Substitutions in a minibinder against a dynein heavy chain C-terminal domain-containing protein

The target was a dynein heavy chain C-terminal domain-containing protein from Bilateria, possibly a single domain of it: MLSDLVKGILPRSWRRYTIPVGTTVIQWITDFSLRVKQLQQVSQVVSQGGARELQTVTVWLGGLFNPEAYVTATRQCVAQANSWSLEELSLEVTIEDEATSTYEDRCFSLKGLKLQGAVSKGNKLLLTSAMMTDLSLTRLRWTRVQGAQQVEAGTVTLPVYLNANRTEILFTVDLNVANPEEKLSFYERGVALMASTSLN

The starting minibinder had 74 residues: GDARELLVEIFEEFLDDMKKNNAKNEFLSKIVKKIEKELKKLKDDDDNYLLKFMDLTAYFFFDNFFYILIYRFF

Predicted structure:
């Protein structure tokens, strides 16, 4: 039974759990404890109220051992709760100016994302020459879509990377831009989101 | 040494919490028991098992954590 789950999800064990340069073993295990504590909080919430309670926890995505599995789990939770197929779901993303604790159906809250090459104000992107900025709260919402989804003229499709080295993409997001005439510049400058692997 | 002791403390707290909150989940309980066996090896051995324990048992479980947690409702 355990092996069947493992066969469906091939771990990348050789490269994810090494001690960072300049970090003591104690510091590394202390960071590990923060990641485990996040999983304990998730387990406590889900065990008491079921899978839908994932919506009540703001998740530090870069602190997860498998961020892709989290995203997949949120999709499965929405599909199951509404008796929808996974193929009918489309991901909507909003960047909040301020943190919020408000519950919203089919919506999951993230923290610790960073934006390179732009800033967000009022859920609209503005190009900058600044390097990296921290985002407050990012919300993922799964919506049911029937037929082809039309990308609005005022949006760009940007990658969310696991790390600043841009070696592993987690997913893409459609985000509003303040000046639609600048859309091509977002792609030319390589504007992207990053999941931070540190709370510092 | 100190790193092994800290790791053991982290896992003992985590596994205790998992058992308390998921007592009815037989699938998760079997996984917890297997991790407890590996933790006992870490406690009984010297520091040579630390990284292997992390890589082969602890990290492998945490990589699949959301799948294990969510799929119990299917």

Nothing was measured in the laboratory; all structures were predicted, and each effect was judged from the computed interface.

Design 1 introduced p.Ala58Arg into the third helix of the starting binder, and the modelled interface improved. Ala58 had made no consistent contact with the target, whereas the arginine packed against target Phe65. Its long side chain probably bridged a gap that a methyl group could not, offering a hydrocarbon stem and a flat guanidinium group to the aromatic ring. This design became the parent, the best sequence so far and the basis for further substitutions.

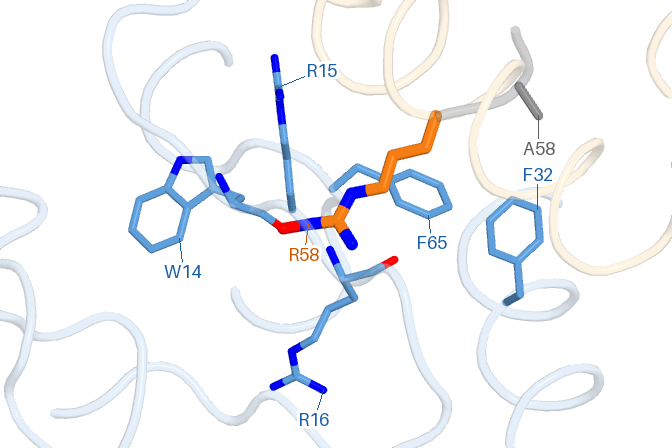
Binder p.Ala58Arg is shown with target Trp14, Arg15, Arg16, Phe32 and Phe65, with the old side chain in gray, the new one in orange and target residues in blue. The close-ups each come from a single predicted structure, whose polar contacts are dashed; a bond that most other predictions lack is treated as absent in the text.

Design 2 combined p.Leu6Glu and p.Leu7Val in the first helix with p.Phe62Trp in the third, and was predicted to be strongly deleterious. In the parent, Leu6 had no regular target partner, Leu7 lay against target Phe32, and Phe62 sat among target Phe32, Val36, Leu39 and Phe65. The variant could not be placed reliably on the target. Tryptophan may have been too bulky for this hydrophobic patch, and valine is shorter and less suited to a helix than leucine, but the three effects could not be separated. The parent was retained.

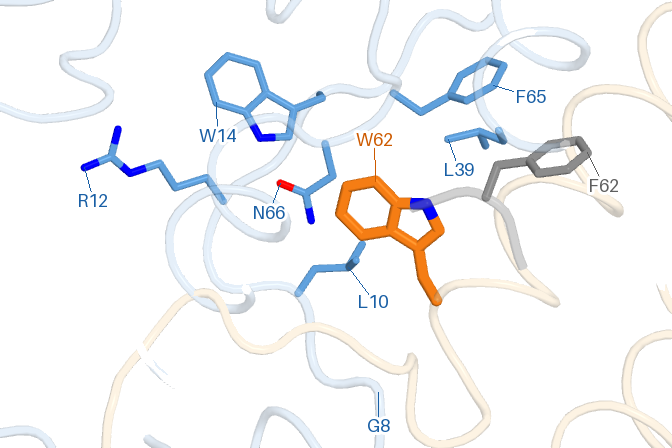
Binder p.Phe62Trp is overlaid on the parent's pose, with target residues including Leu39, Phe65 and Asn66.

With p.Asp55Pro, p.Asp63Phe and p.Phe73Lys, all in the third helix, the modelled interface of design 3 deteriorated sharply. Asp55 had rested against target Tyr17, Asp63 had formed a backbone hydrogen bond with target Asn66, and Phe73 had only grazed target Gly50, Ala51 and Gln80. No dependable binding mode emerged. Proline lacks the amide hydrogen needed within a helix, making distortion at position 55 a plausible cause, although it was not tested alone. None of the three was carried forward.

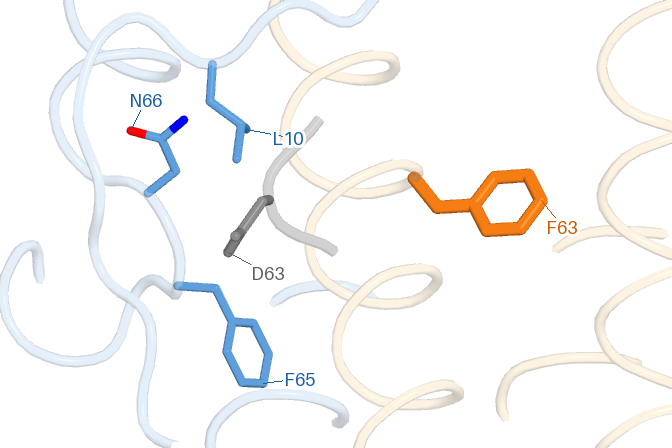
Binder p.Asp63Phe is superimposed on the parent's pose beside target Leu10, Phe65 and Asn66.

Design 4 carried p.Phe73Asn alone, which was predicted to be neutral. At the end of the third helix, the phenylalanine's faint contacts with target Gly50, Ala51 and Gln80 gave way to an asparagine with no persistent partner. The aromatic ring therefore appeared to contribute little at this edge of the interface. The parent remained design 1.

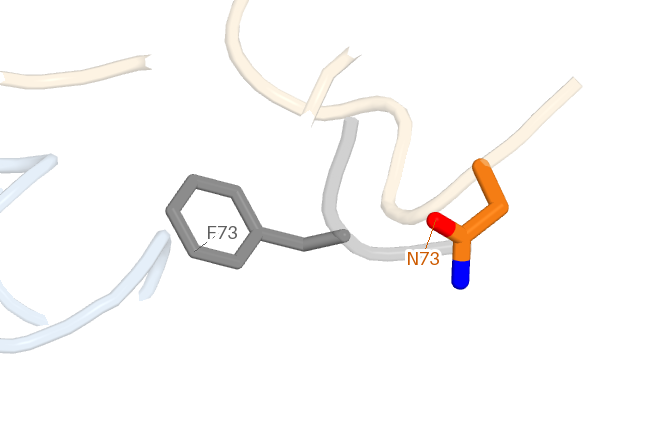
Binder p.Phe73Asn is shown with the parent laid onto the new pose and no target residue near enough to draw.

In design 5, p.Ile10Leu and p.Glu13Asn in the first helix accompanied p.Phe62Met in the third, and the modelled interface deteriorated greatly. Ile10 had packed against target Ser33 and Val36, Glu13 had brushed target Gln40, and Phe62 had occupied the hydrophobic patch around target Val36 and Leu39. The variant's position was too uncertain to assign new contacts. Leucine and methionine preserve hydrophobicity but alter shape, so a close fit may matter here, though the change at position 13 could also have contributed. The substitutions were discarded.

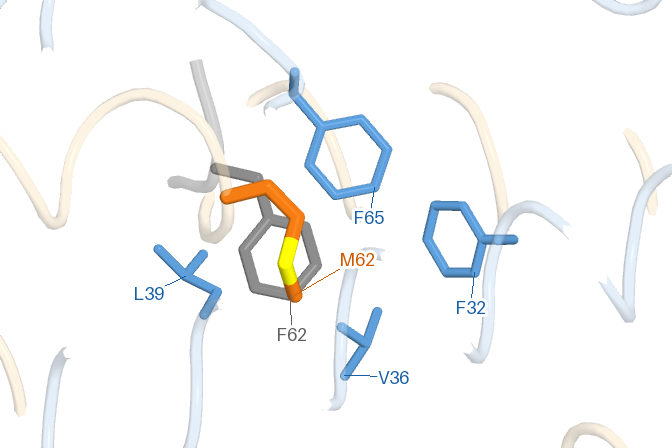
Binder p.Phe62Met is shown with target Phe32, Val36, Leu39 and Phe65.

The single substitution in design 6, p.Thr57Ile in the third helix, was predicted to be highly deleterious. Thr57 had made only marginal contact with target Phe32, yet the isoleucine variant had no reliable placement. So slight a contact did not explain the size of the effect. The added bulk or the missing hydroxyl may have disturbed the binder's own packing. The parent kept its threonine.

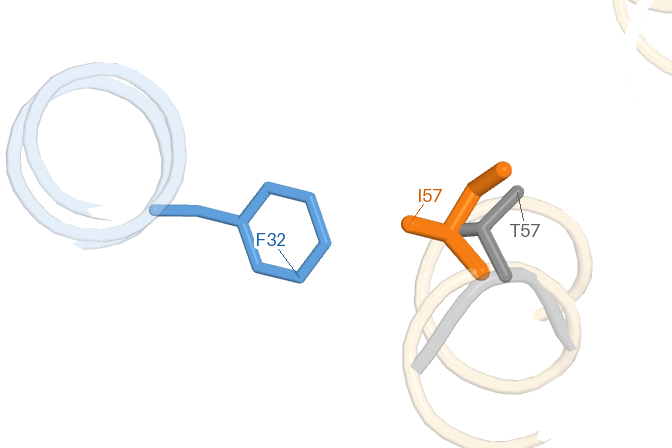
Binder p.Thr57Ile is overlaid on the parent's pose next to target Phe32.

Design 7 introduced p.Met54Gln, about one turn earlier in the same helix, and the modelled interface deteriorated severely. Met54 had nestled against target Trp28, Ile29 and Phe32, whereas the glutamine variant gave no well-defined complex. Glutamine is similar in length, but its polar amide is costly to bury without hydrogen-bond partners. This suggested that the site needed a nonpolar side chain, and Met54 was retained.

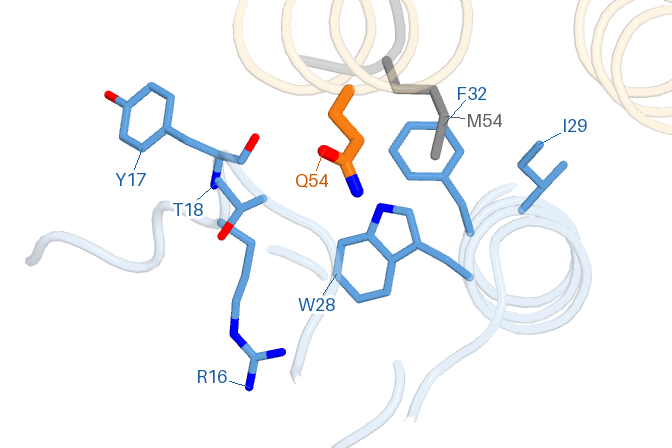
Binder p.Met54Gln is placed on the parent's pose, with target residues including Tyr17, Trp28, Ile29 and Phe32.

Design 8 combined p.Glu13Ser in the first helix with p.Phe73Asn and p.Phe74Ser at the C terminus, and was predicted to be beneficial. Ser13 formed a hydrogen bond with target Gln40, which the glutamate had scarcely reached. Asn73 and Ser74 made no lasting contacts, giving up the light touches of Phe73 on target Gly50, Ala51 and Gln80 and of Phe74 on target Gln76 and Gln80. Elsewhere in the binder, Arg58 gained packing against target Phe32 as Leu7 lost it, and Tyr67 lost its packing with target Thr72. Because p.Phe73Asn had been neutral alone, the new hydrogen bond was a plausible source of the gain, but it was not isolated from the terminal changes. This design became the parent.

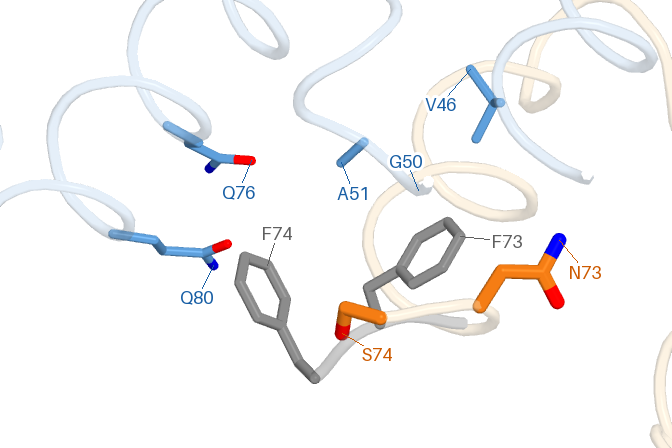
Binder p.Phe73Asn and p.Phe74Ser are shown with target Val46, Gly50, Ala51, Gln76 and Gln80.

When p.Leu7Ala and p.Asp17Thr in the first helix were joined by p.Asp63Lys in the third, in design 9, the modelled interface deteriorated. Ala7 only skimmed target Ile29 and Ser33, against which the leucine had packed. Thr17 kept a hydrogen bond to target Gln40 and packed against it, but lost the aspartate's bond to target Gln44. Lys63 preserved the backbone hydrogen bond to target Asn66 and added packing with target Phe65 and Asn66. Among other shifts, binder Leu51 replaced Leu50 against target Ile29, and binder Arg58 lost its packing with target Tyr17. The losses along the first helix may have outweighed the gains, and design 8 remained the parent.

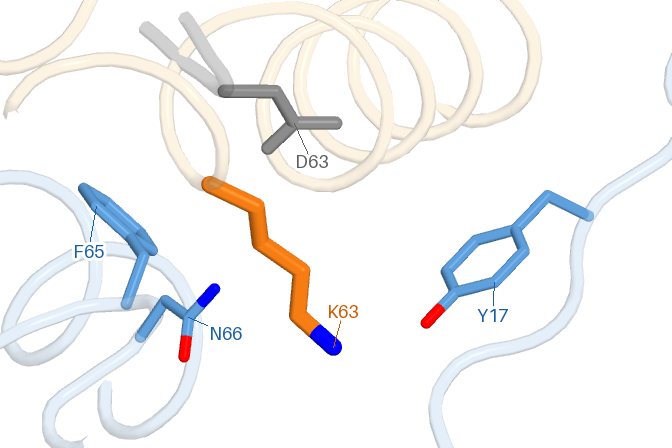
Binder p.Asp63Lys is shown beside target Tyr17, Phe65 and Asn66.

Design 10 paired p.Asp17Thr and p.Asp63Lys with p.Phe53Leu in the third helix, a set predicted to be strongly deleterious. No trustworthy arrangement was obtained, so the fate of the hydrogen bonds from Asp17 to target Gln40 and Gln44, and from Asp63 to target Asn66, was unknown. Phe53 had no consistent target contact. The larger decline than in design 9 hinted that it supported the binder's fold, although the two designs also differed at position 7. The parent was unchanged.

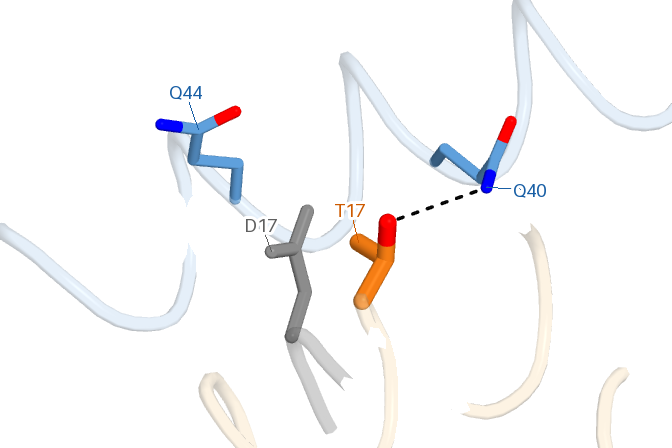
Binder p.Asp17Thr is shown with target Gln40 and Gln44.

Design 11 applied p.Thr57Ile to the current parent, and the modelled interface again deteriorated sharply. Isoleucine lost the threonine's slight contact with target Phe32, and the binder shifted on the target. Binder Leu7 came away from target Ile29 and Ser33, and binder Leu50 also left Ile29, which now met binder Leu6. The result in both backgrounds suggested an indirect effect, perhaps on how the first and third helices sat together. The substitution was not kept.

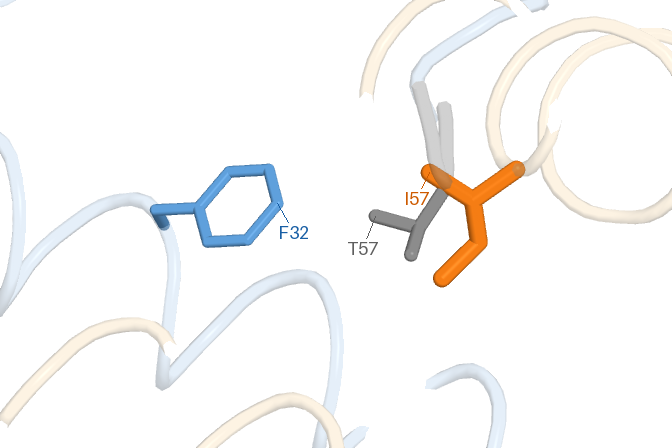
Binder p.Thr57Ile is shown with target Phe32.

In design 12, p.Ser13Asn in the first helix was predicted to be deleterious. The serine's hydrogen bond to target Gln40 was reduced to a glancing contact. Other contacts rearranged, with binder Leu7 trading target Ser33 for Phe32 and binder Arg58 losing its packing against Phe32. Asparagine can form hydrogen bonds, but like the original glutamate it made none with Gln40, suggesting that serine's short reach suited the spacing. Ser13 was retained.

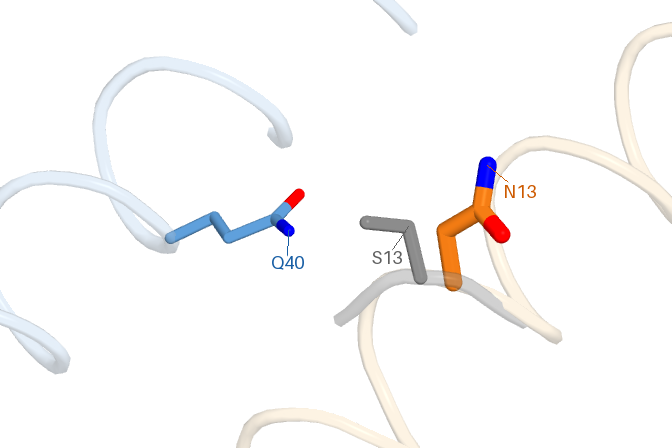
Binder p.Ser13Asn is shown beside target Gln40.

Design 13 placed p.Ile10His in the first helix, and the modelled interface deteriorated greatly. Isoleucine had packed against target Ser33 and Val36. Histidine instead lay against target Ser33 and Lys37 and formed a hydrogen bond with the Ser33 backbone. Farther away, binder Tyr71 exchanged target Gln76 for Leu2. The new hydrogen bond apparently did not compensate for replacing an aliphatic contact at Val36 with a polar ring, and the parent kept Ile10.

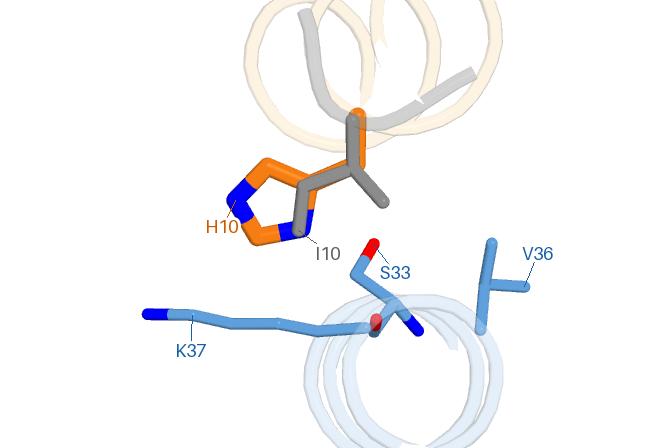
Binder p.Ile10His is shown with target Ser33, Val36 and Lys37.

At the adjacent position, p.Phe11Val left the modelled interface of design 14 essentially unchanged. Phenylalanine had contacted target Phe32 and Val36, whereas valine reached only Val36. Among the accompanying changes, binder Leu7 gained packing against Phe32 and binder Asp55 formed a hydrogen bond to the backbone of target Tyr17. These adjustments may have offset the missing ring. The substitution was not carried forward.

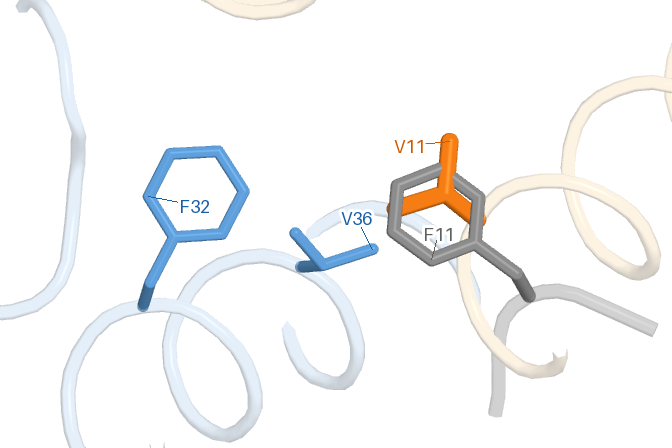
Binder p.Phe11Val is shown with target Phe32 and Val36.

Design 15 introduced p.Arg4Met near the start of the first helix and was predicted to be highly deleterious. Arg4 had lightly touched target Ile29, while methionine had no stable target contact. The binder shifted, losing the hydrogen bond from Ser13 to target Gln40 and the packing of Leu7 and Phe11 against target Ser33 and Val36, respectively. Binder Met18 and Asn22 gained contacts with target Ser43. The local contacts at position 4 did not explain this movement, and the parent was retained.

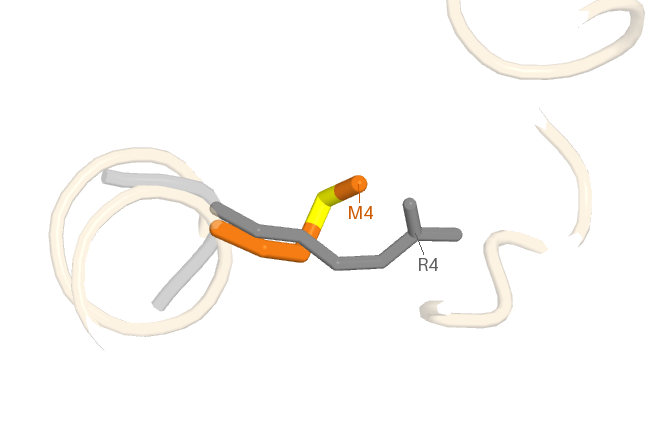
Binder p.Arg4Met is shown with the parent superimposed on the new pose and no target residue within drawing range.

The best design overall was design 8, which carried p.Glu13Ser, p.Ala58Arg, p.Phe73Asn and p.Phe74Ser. Its interface was confidently modelled and greatly improved over that of the starting binder.

Its sequence was: GDARELLVEIFESFLDDMKKNNAKNEFLSKIVKKIEKELKKLKDDDDNYLLKFMDLTRYFFFDNFFYILIYRNS

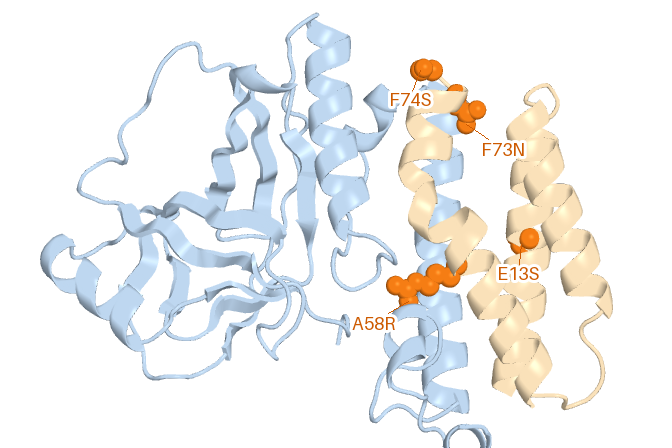
The whole final complex is shown with the target in pale blue, the binder in pale orange and the side chains that differ from the start as orange spheres.

Taken together, the predictions favored a binder whose first and third helices covered the target's hydrophobic surface at Trp28, Ile29, Phe32, Val36, Leu39 and Phe65. Single substitutions supported an aliphatic side chain at binder position 10, nonpolar methionine at 54 and long arginine at 58. In the final model, Arg58 packed against target Tyr17, Phe32 and Phe65 and formed a hydrogen bond to the Phe65 backbone, despite the nearby positive charge of target Arg16. Binder Phe62, Phe65, Phe66, Leu69 and Ile70 extended the nonpolar face, although none was tested alone. At the polar edge, the models favored a small hydroxyl side chain at binder position 13 for target Gln40 and, less certainly, aspartate at 17 for target Gln40 and Gln44. Aromatic rings appeared dispensable at binder positions 11, 73 and 74. The predictions disfavored histidine at 10, asparagine at 13, glutamine at 54, and combinations that replaced Phe62 or Asp17 or put proline in the third helix. They also disfavored the hydrophobic replacements tried at binder Arg4 and Thr57, even though both residues made little contact with the target.